A tyrosine on one of the target's strands lay at the heart of this site, where side chains from a nanobody's CDR1, CDR2 and framework converged. The target was a chemokine interleukin-8-like domain-containing protein from Eupercaria. All structures and changes in binding described here were predicted, not measured.

Target sequence: MPFSFHYGLSLMCLIILLTQVCPHCDLPGPRSPAGPIPSCCMTANNATINEPVNACFVHYEHTFPHCKIHAYILRTKNDDRCVDPTAWWLQQRLKKLEARGICCKIL

Starting nanobody: QVQLQESGGGLVQAGGSLRLSCVASGRISSIDSWVWFRQAPGKERKFVAAIRRGSTGYAESVKGRFTISRDNAKNTVHLQMNSLKPEDTAVYYCHSFVLADYAAYWGKGTQVTVSS

Co-folded model of the target and the binder:
């Protein structure tokens, strides 16, 4: 994409929304289906995830009575993985998911 | 370092409205998410609302009454609080996760008091 991250990108996303394709997660709009709401994370770790990821969720501390941590939940074909927000690979992976139209749903 | 400063708290009658703001200052590179928490006296801190990119989320107790929004140009998050109830009385804290630091930052809090 030759446009910068300023408002020019937002305009391009508006045009693409009329064609029902918007890969950018900065704007409200259609998202890839996330599927069922996962169970919240009681723990998380930094283990890498090499499988394809099909959905992303995030919850924060104190969102749930029994799940006290800030965690990302990355859904693979087989399971949901609880990821520490400080995992070194996570932000790069989230950018790759965004490029595929997979945005993290806040629980 | 990043510093967060809340504003807009105060005393309001039940049914009223307040708008909280939190501004980030210092070395601001990339803010991943903004979160509002609140803590009533003698109780644990509770999640209120979050915004990350174009996604928002709310605690069930505030859905439909509170709206979170952000102004990326000003590094500011807002919490519009409508139809306030006495149980909304708390210190409200702004929280931000900053990607460049792999770290979260907290504001000092702003008091909201809702009288019946």
């Amino acid at each position: 994409m030759p446009f910068s991250f300023h408002y020019g990108l937002s305009l391009m996303c508006l045009i693409i929304l009329l064609t029902q394709v918007c890969p950018h997660c900065d704007l409200p709009g259609p998202r890839s289906p996330a599927g069922p709401i996962p169970s919240c994370c009681m723990t998380a770790n930094n283990a890498t995830i090499n499988e394809p990821v099909n959905a992303c969720f995030v919850h924060y501390e104190h969102t749930f009575p029994h799940c006290k941590i800030h965690a990302y939940i990355l859904r693979t074909k087989n399971d949901d993985r609880c990821v520490d927000p400080t995992a070194w690979w996570l932000q790069q992976r989230l950018k790759k998911l965004e490029a595929r139209g997979i945005c993290c749903k806040i629980l | 370092q990043v510093q967060l400063q809340e504003s807009g708290g105060g005393l309001v009658q039940a049914g009223g409205s307040l708008r909280l703001s939190c501004v980030a200052s210092g070395r601001i590179s990339s803010i991943d998410s903004w979160v509002w928490f609140r803590q009533a006296p003698g109780k644990e801190r509770k999640f209120v609302a979050a915004i990350r990119r174009g996604s928002t989320g709310y605690a069930e107790s505030v859905k439909g009454r509170f709206t979170i929004s952000r102004d990326n140009a000003k590094n500011t998050v807002h919490l519009q609080m409508n139809s306030l109830k006495p149980e909304d009385t708390a210190v409200y804290y702004c929280h931000s996760f900053v990607l460049a630091d792999y770290a979260a930052y907290w504001g000092k809090g702003t008091q909201v008091t809702v009288s019946s």

Residues are numbered sequentially along each chain, not by an antibody scheme. The tyrosine was the target's Tyr60, covered by the binder's Ser33, Val35, Phe47 and Ala50. CDR2 also reached the target's loop residues Cys25, Asp26, Cys104 and Ile106, while CDR3 lay against His70, Pro85, Thr86 and the helical Gln91. Each trial made replacements in the binder, starting from the best design so far, the incumbent.

## Trial 1: positions 52, 97 and 102

Leucine in place of Arg52, tryptophan in place of Phe97 and glycine in place of Tyr102 tightened the binder's predicted hold. In CDR2, Arg52 had packed against and hydrogen-bonded to the target's Tyr72, whereas leucine made a nonpolar contact with Ile106. In CDR3, Trp97 kept the target's His70 and Pro85 and added Thr86, which position 102 all but released. This trial could not apportion the credit, and all three replacements entered the incumbent.

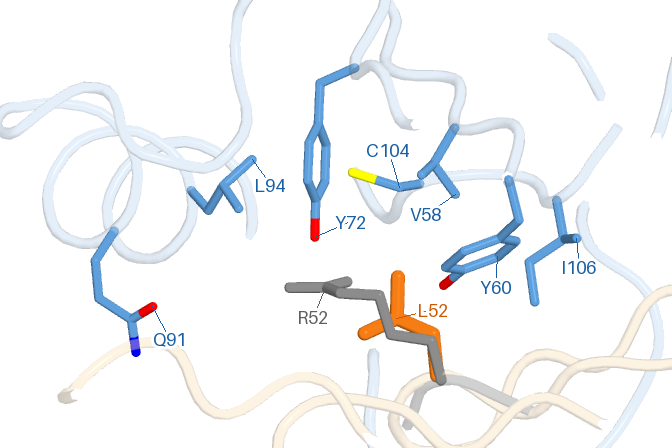
Leucine in place of Arg52 near the target's Tyr72 and Ile106, with the old side chain gray, the new one orange and target residues blue. Dashes in these pictures mark polar contacts in a single prediction; the text follows the consensus of the predictions, so the two can differ.

## Trial 2: position 57

With glutamate in place of Gly57, predicted affinity fell far below the incumbent's. This CDR2 glycine had only grazed the target's Ile106, and the variant could not be placed reliably on the target. A charged side chain may have been hard to accommodate beside that nonpolar residue.

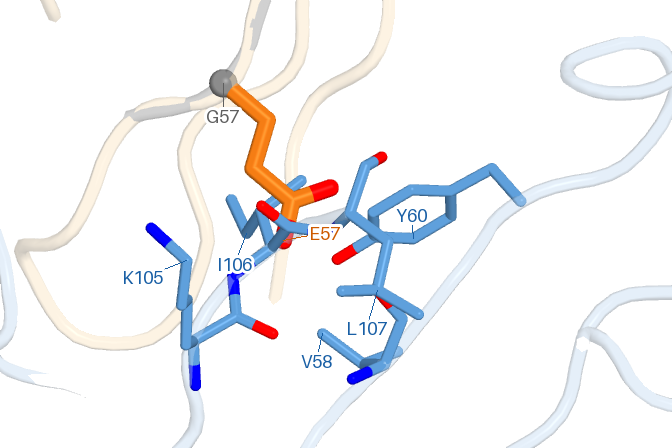
Glutamate in place of Gly57, overlaid on the earlier pose near the target's Ile106 and Leu107.

## Trial 3: position 54

The mutant with isoleucine in place of Gly54 was expected to bind far less avidly than the incumbent. The CDR2 glycine had shared a backbone hydrogen bond with the target's Cys25. Isoleucine packed against Cys25 and Asp26, but that bond disappeared, as did the one from the binder's Ser55 to the target's Cys104 backbone. A branched side chain probably disturbed the loop's close approach.

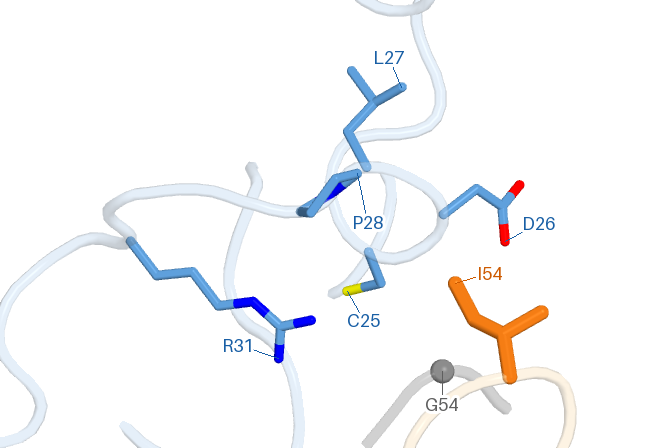
Isoleucine in place of Gly54, beside the target's Cys25 and Asp26.

## Trial 4: position 50

Leucine in place of Ala50 made a far weaker predicted hit than the incumbent. The CDR2 alanine had fitted against the target's Tyr60 and Ile106, and no dependable binding arrangement emerged for leucine. The chemistry was still nonpolar, so lack of room was the likely problem.

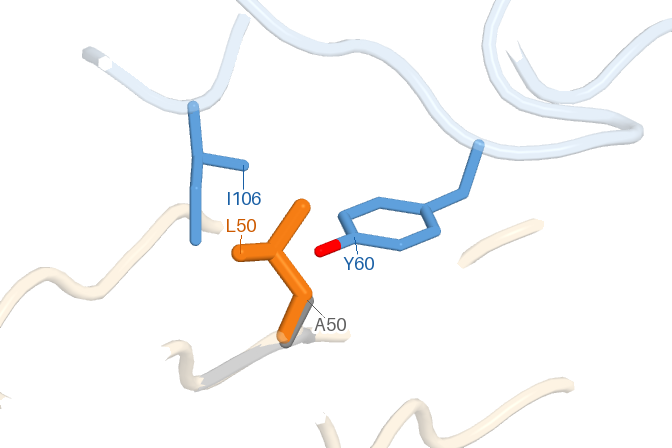
Leucine in place of Ala50, overlaid on the earlier pose beside the target's Tyr60 and Ile106.

## Trial 5: position 52

Versus the incumbent, the variant with threonine in place of Leu52 was predicted to be much the weaker binder. Leucine had rested on the target's Ile106, while the threonine variant's placement was uncertain. Shorter and more polar, threonine presumably covered that hydrophobic surface poorly.

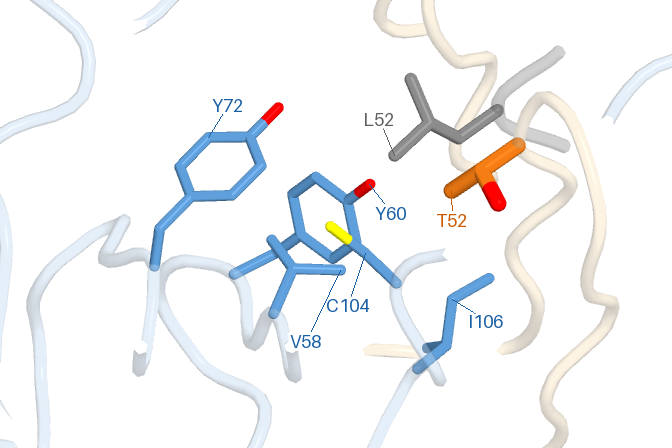
Threonine in place of Leu52, near the target's Val58 and Ile106.

## Trial 6: position 54

Tryptophan in place of Gly54 sent predicted affinity down. The ring contacted the target's Cys25, Asp26 and Glu98 and hydrogen-bonded to Glu98, but the backbone bond to Cys25 was gone. The binder's Arg53 also lost its packing on Cys25 and Asp26 and its salt bridge to Asp26. As with isoleucine, new side-chain contacts apparently failed to repay what glycine had allowed.

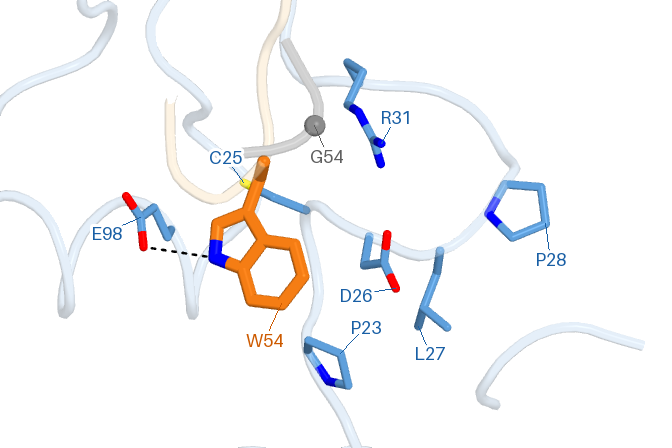
Tryptophan in place of Gly54, among the target's Cys25, Asp26 and Glu98.

## Trial 7: positions 32, 53 and 55

Tryptophan in place of Asp32, alanine in place of Arg53 and threonine in place of Ser55 greatly loosened the modelled hold. Asp32 in CDR1 had no consistent target contact in the incumbent. In CDR2, Arg53 had formed salt bridges with the target's Asp26 and Glu98, and Ser55 had hydrogen-bonded to the Cys104 backbone. No trustworthy complex emerged. Removing the positive charge plausibly contributed, though no replacement could be blamed individually.

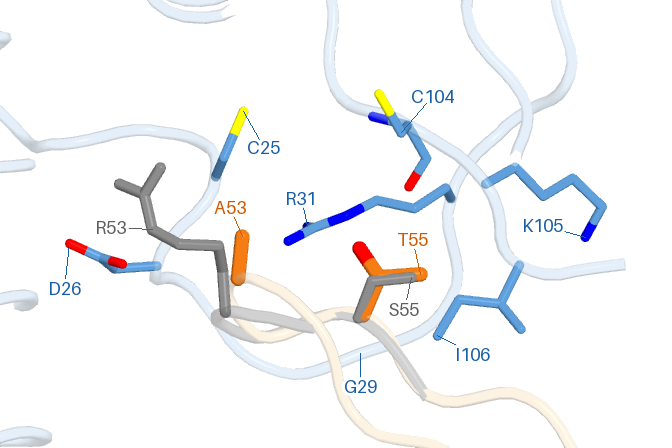
Alanine in place of Arg53 and threonine in place of Ser55, overlaid on the earlier pose near the target's Asp26 and Cys104.

## Trial 8: position 52

With methionine in place of Leu52, the incumbent's predicted affinity was roughly retained. Methionine kept the contact with the target's Ile106 and extended to Val58 and Cys104. The binder's Leu99 gained packing on the target's Tyr72, while Ser55 lost its bond to Cys104. A flexible nonpolar side chain seemed an adequate substitute, but leucine stayed.

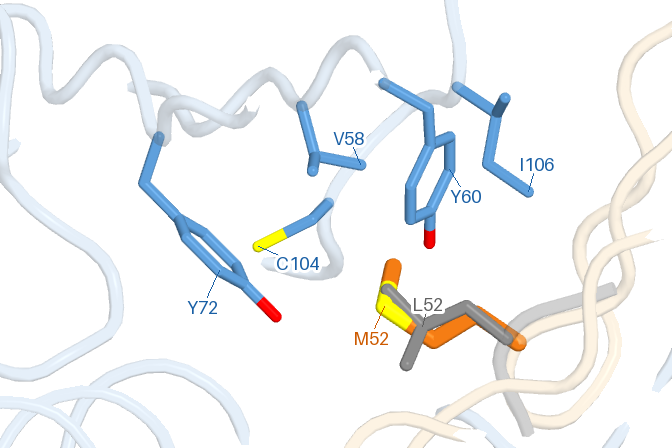
Methionine in place of Leu52, against the target's Val58, Cys104 and Ile106.

## Trial 9: position 52

The mutant with glycine in place of Leu52 was expected to bind far less avidly. Glycine scarcely reached the target's Ile106, and contacts shifted elsewhere. Among the changes, the binder's Ser55 gained a bond to the Ile106 backbone, but framework Phe47 lost its backbone bond to the target's His62 and Phe37 left Glu61. Together with threonine, this suggested that position 52 needed enough nonpolar bulk to seat the binder.

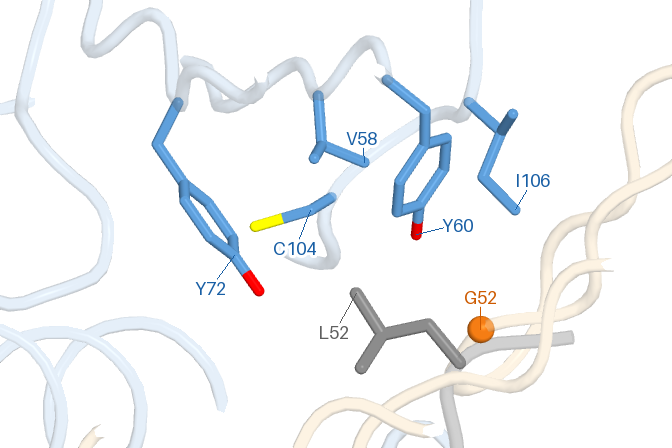
Glycine in place of Leu52, near the target's Val58 and Ile106.

## Trial 10: position 97

Phenylalanine in place of Trp97 gave a stronger predicted hit and became the incumbent. The restored CDR3 residue kept the target's His70 and Pro85 but gave up Thr86, while the binder's Leu99 gained the helical Leu90. The smaller ring may have let CDR3 settle better. The gain in trial 1 therefore probably came from Leu52, Gly102 or both.

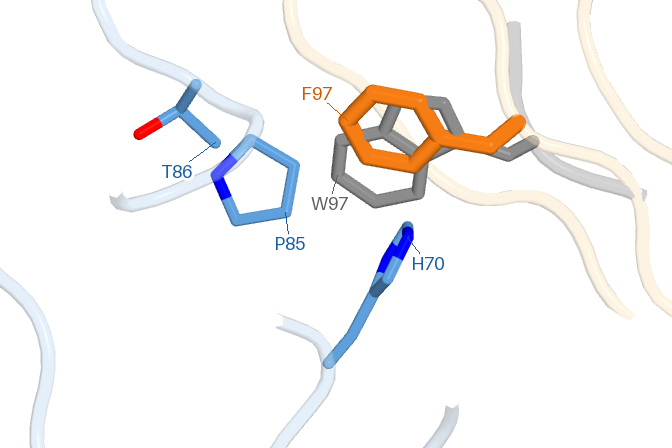
Phenylalanine in place of Trp97, beside the target's His70, Pro85 and Thr86.

## Trial 11: position 57

Versus the incumbent, the variant with proline in place of Gly57 was predicted to be a far weaker binder. Glycine had lain just within reach of the target's Ile106, and proline yielded no convincing placement. Since glutamate had also fared badly, the position probably needed glycine's small size or backbone freedom.

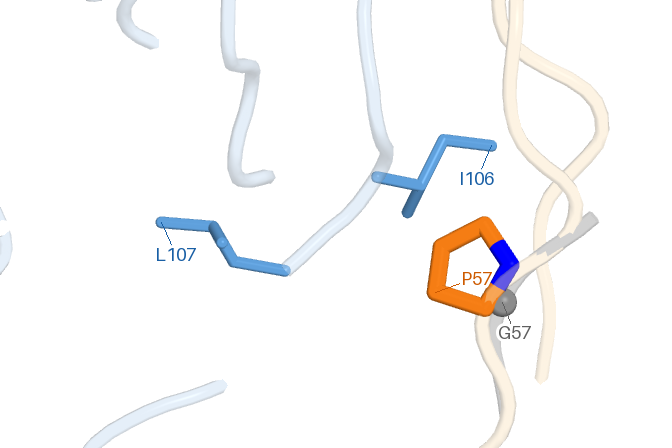
Proline in place of Gly57, overlaid on the earlier pose near the target's Ile106 and Leu107.

## Trial 12: position 52

Phenylalanine in place of Leu52 sent predicted affinity sharply down. The ring kept the target's Ile106 and added Tyr72 and Cys104, and the binder's Arg70 gained a salt bridge to the target's Asp26. These added contacts did not explain the loss. A rigid ring may have fitted poorly where leucine and methionine could adapt.

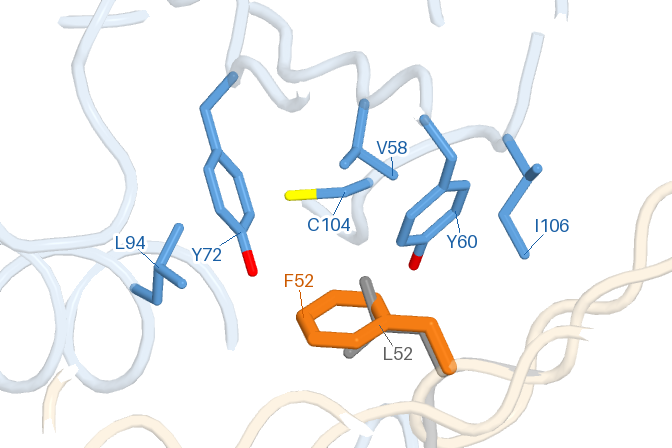
Phenylalanine in place of Leu52, among the target's Tyr72, Cys104 and Ile106.

## Trial 13: position 53

Lysine in place of Arg53 left the predicted hold neither tighter nor looser. Arginine had packed on the target's Cys25 and paired with Asp26 and Glu98. Lysine kept the Glu98 salt bridge and packed against Cys25 and Asp26. Either long, positive side chain seemed to suit this acidic patch, and arginine stayed.

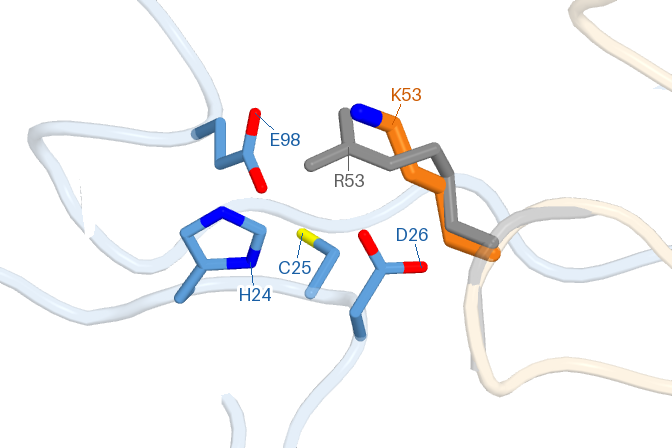
Lysine in place of Arg53, near the target's Cys25, Asp26 and Glu98.

## Trial 14: position 53

With serine in place of Arg53, predicted affinity diminished. Serine still touched the target's Cys25 but formed neither of arginine's salt bridges, to Asp26 and Glu98. Set beside lysine, this pointed to the value of a positive charge with enough reach.

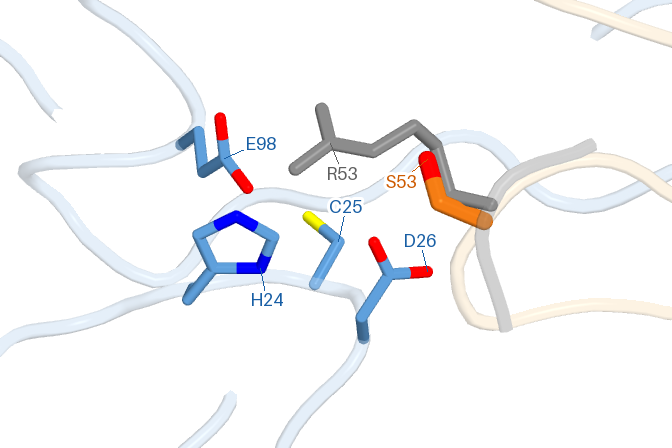
Serine in place of Arg53, near the target's Cys25, Asp26 and Glu98.

## Trial 15: positions 53, 54 and 99

The mutant with proline in place of Arg53, glutamate in place of Gly54 and arginine in place of Leu99 was expected to bind far less avidly. Its position on the target was unresolved. The replacements removed the positive charge facing the target's Asp26 and Glu98, brought an acid near them, and put a charge where CDR3 had packed on Tyr72, Leu90 and Gln91. Any of these could have contributed.

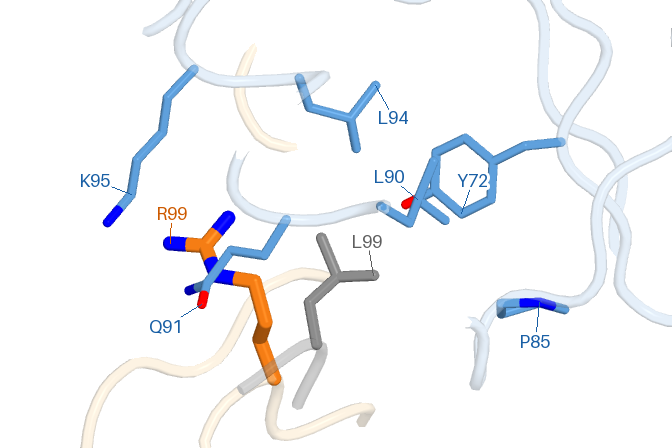
Arginine in place of Leu99, overlaid on the earlier pose near the target's Tyr72, Leu90 and Gln91.

## Trial 16: position 97

Asparagine in place of Phe97 made a predicted hit comparable to the incumbent. Phenylalanine had packed on the target's His70 and Pro85, whereas asparagine only brushed Tyr60 and His70. The binder's Ser33 also lost packing on Tyr60, and Leu99 left the target's Leu90. The contacts did not explain why this cost so little. Phenylalanine was kept.

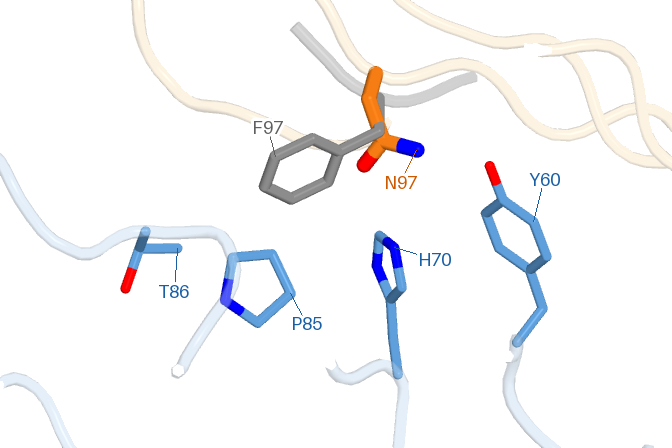
Asparagine in place of Phe97, near the target's Tyr60, His70 and Pro85.

## Trial 17: position 55

Versus the incumbent, the variant with lysine in place of Ser55 was predicted to be much the weaker binder. The CDR2 serine had hydrogen-bonded to the target's Cys104 backbone and packed on Ile106, and lysine produced no reliable complex. It was probably too long for this spot and may have been repelled by the target's nearby Arg31.

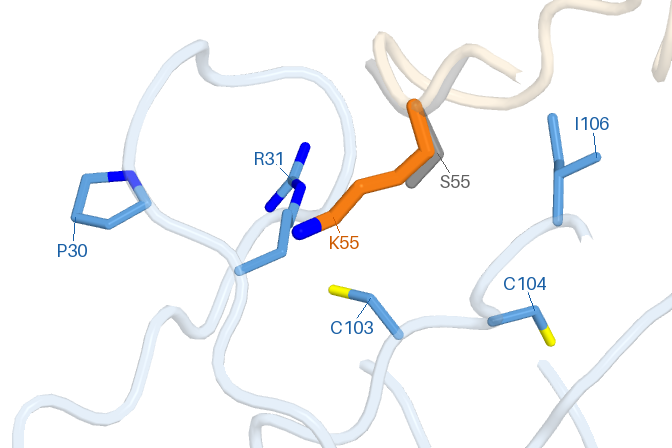
Lysine in place of Ser55, overlaid on the earlier pose near the target's Arg31, Cys104 and Ile106.

## Trial 18: position 97

Leucine in place of Phe97 sent predicted affinity far down. It made only glancing contact with the target's His70 and Pro85, where the ring had packed. The binder's Arg45 lost packing on the target's His62, and Leu99 on Leu90. Lost packing alone could not account for the drop, since asparagine had shed similar contacts and was tolerated.

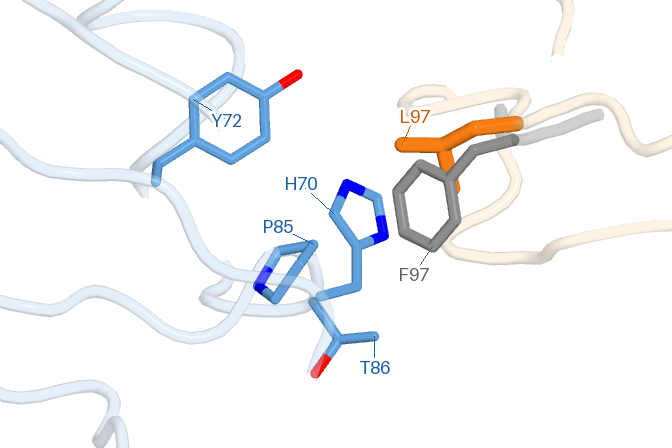
Leucine in place of Phe97, near the target's His70 and Pro85.

## Trial 19: position 33

Aspartate in place of Ser33 tightened the predicted hold and was carried forward. The CDR1 serine had packed against and hydrogen-bonded to the target's Tyr60. Aspartate kept only the bond, perhaps a stronger one, as a carboxylate is a good acceptor for a tyrosine hydroxyl. The binder's Phe97 gained the target's Thr86, Leu99 exchanged Leu90 for Pro85, and Ala50 lost Ile106.

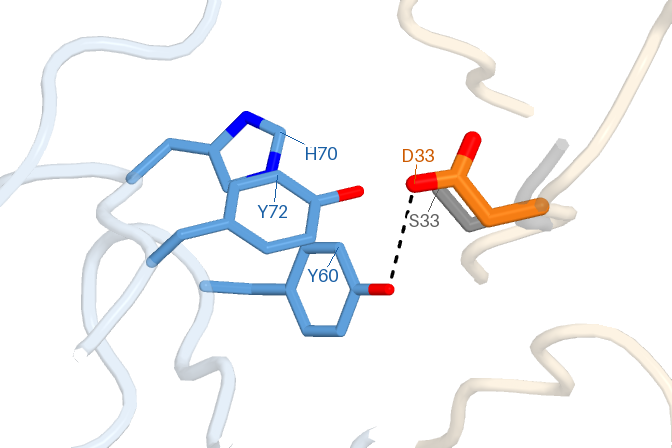
Aspartate in place of Ser33, near the target's Tyr60, His70 and Tyr72.

## The final design

The best design came from trial 19 and differed from the start by Asp33, Leu52 and Gly102. Its interface was modelled with confidence, and it was predicted to bind far better than the starting nanobody.

Final nanobody: QVQLQESGGGLVQAGGSLRLSCVASGRISSIDDWVWFRQAPGKERKFVAAILRGSTGYAESVKGRFTISRDNAKNTVHLQMNSLKPEDTAVYYCHSFVLADGAAYWGKGTQVTVSS

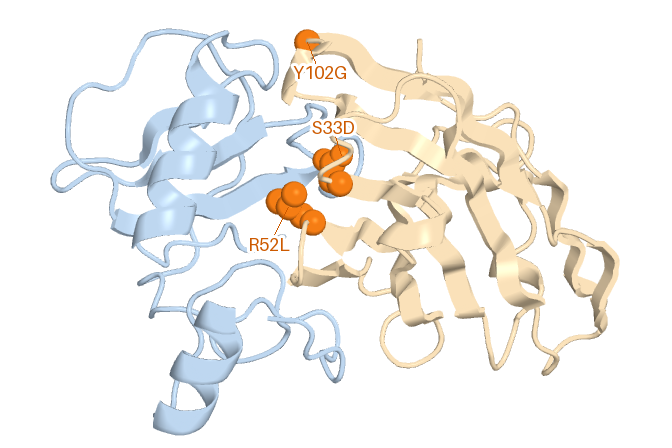
The whole final complex, with the target pale blue, the binder pale orange and the side chains that differ from the start as orange spheres.

## What the predictions favored

At the target's Tyr60, the predictions favored a hydrogen-bond acceptor, the binder's Asp33, with packing from Val35, Phe47 and a small Ala50. The target's Ile106 suited a medium-sized, flexible nonpolar residue at binder position 52, either leucine or methionine. The acidic Asp26 and Glu98 called for arginine or lysine at binder position 53. The rest of CDR2 did best when compact, with Gly54 and Ser55 bonding to the target's backbone at Cys25 and Cys104, and glycine at 57.

In CDR3, phenylalanine at 97 over the target's His70 and Pro85 was preferred to tryptophan and leucine, although asparagine matched it. Leu99 against the target's Gln91 also belonged to the final interface, as did framework contacts from Glu44 to the target's Lys68 and from Arg45 and Phe47 to His62, but none was tested alone.

The predictions argued against extra bulk at binder positions 50, 54, 55 and 57, against a small or aromatic residue at 52, and against removing the positive charge at 53.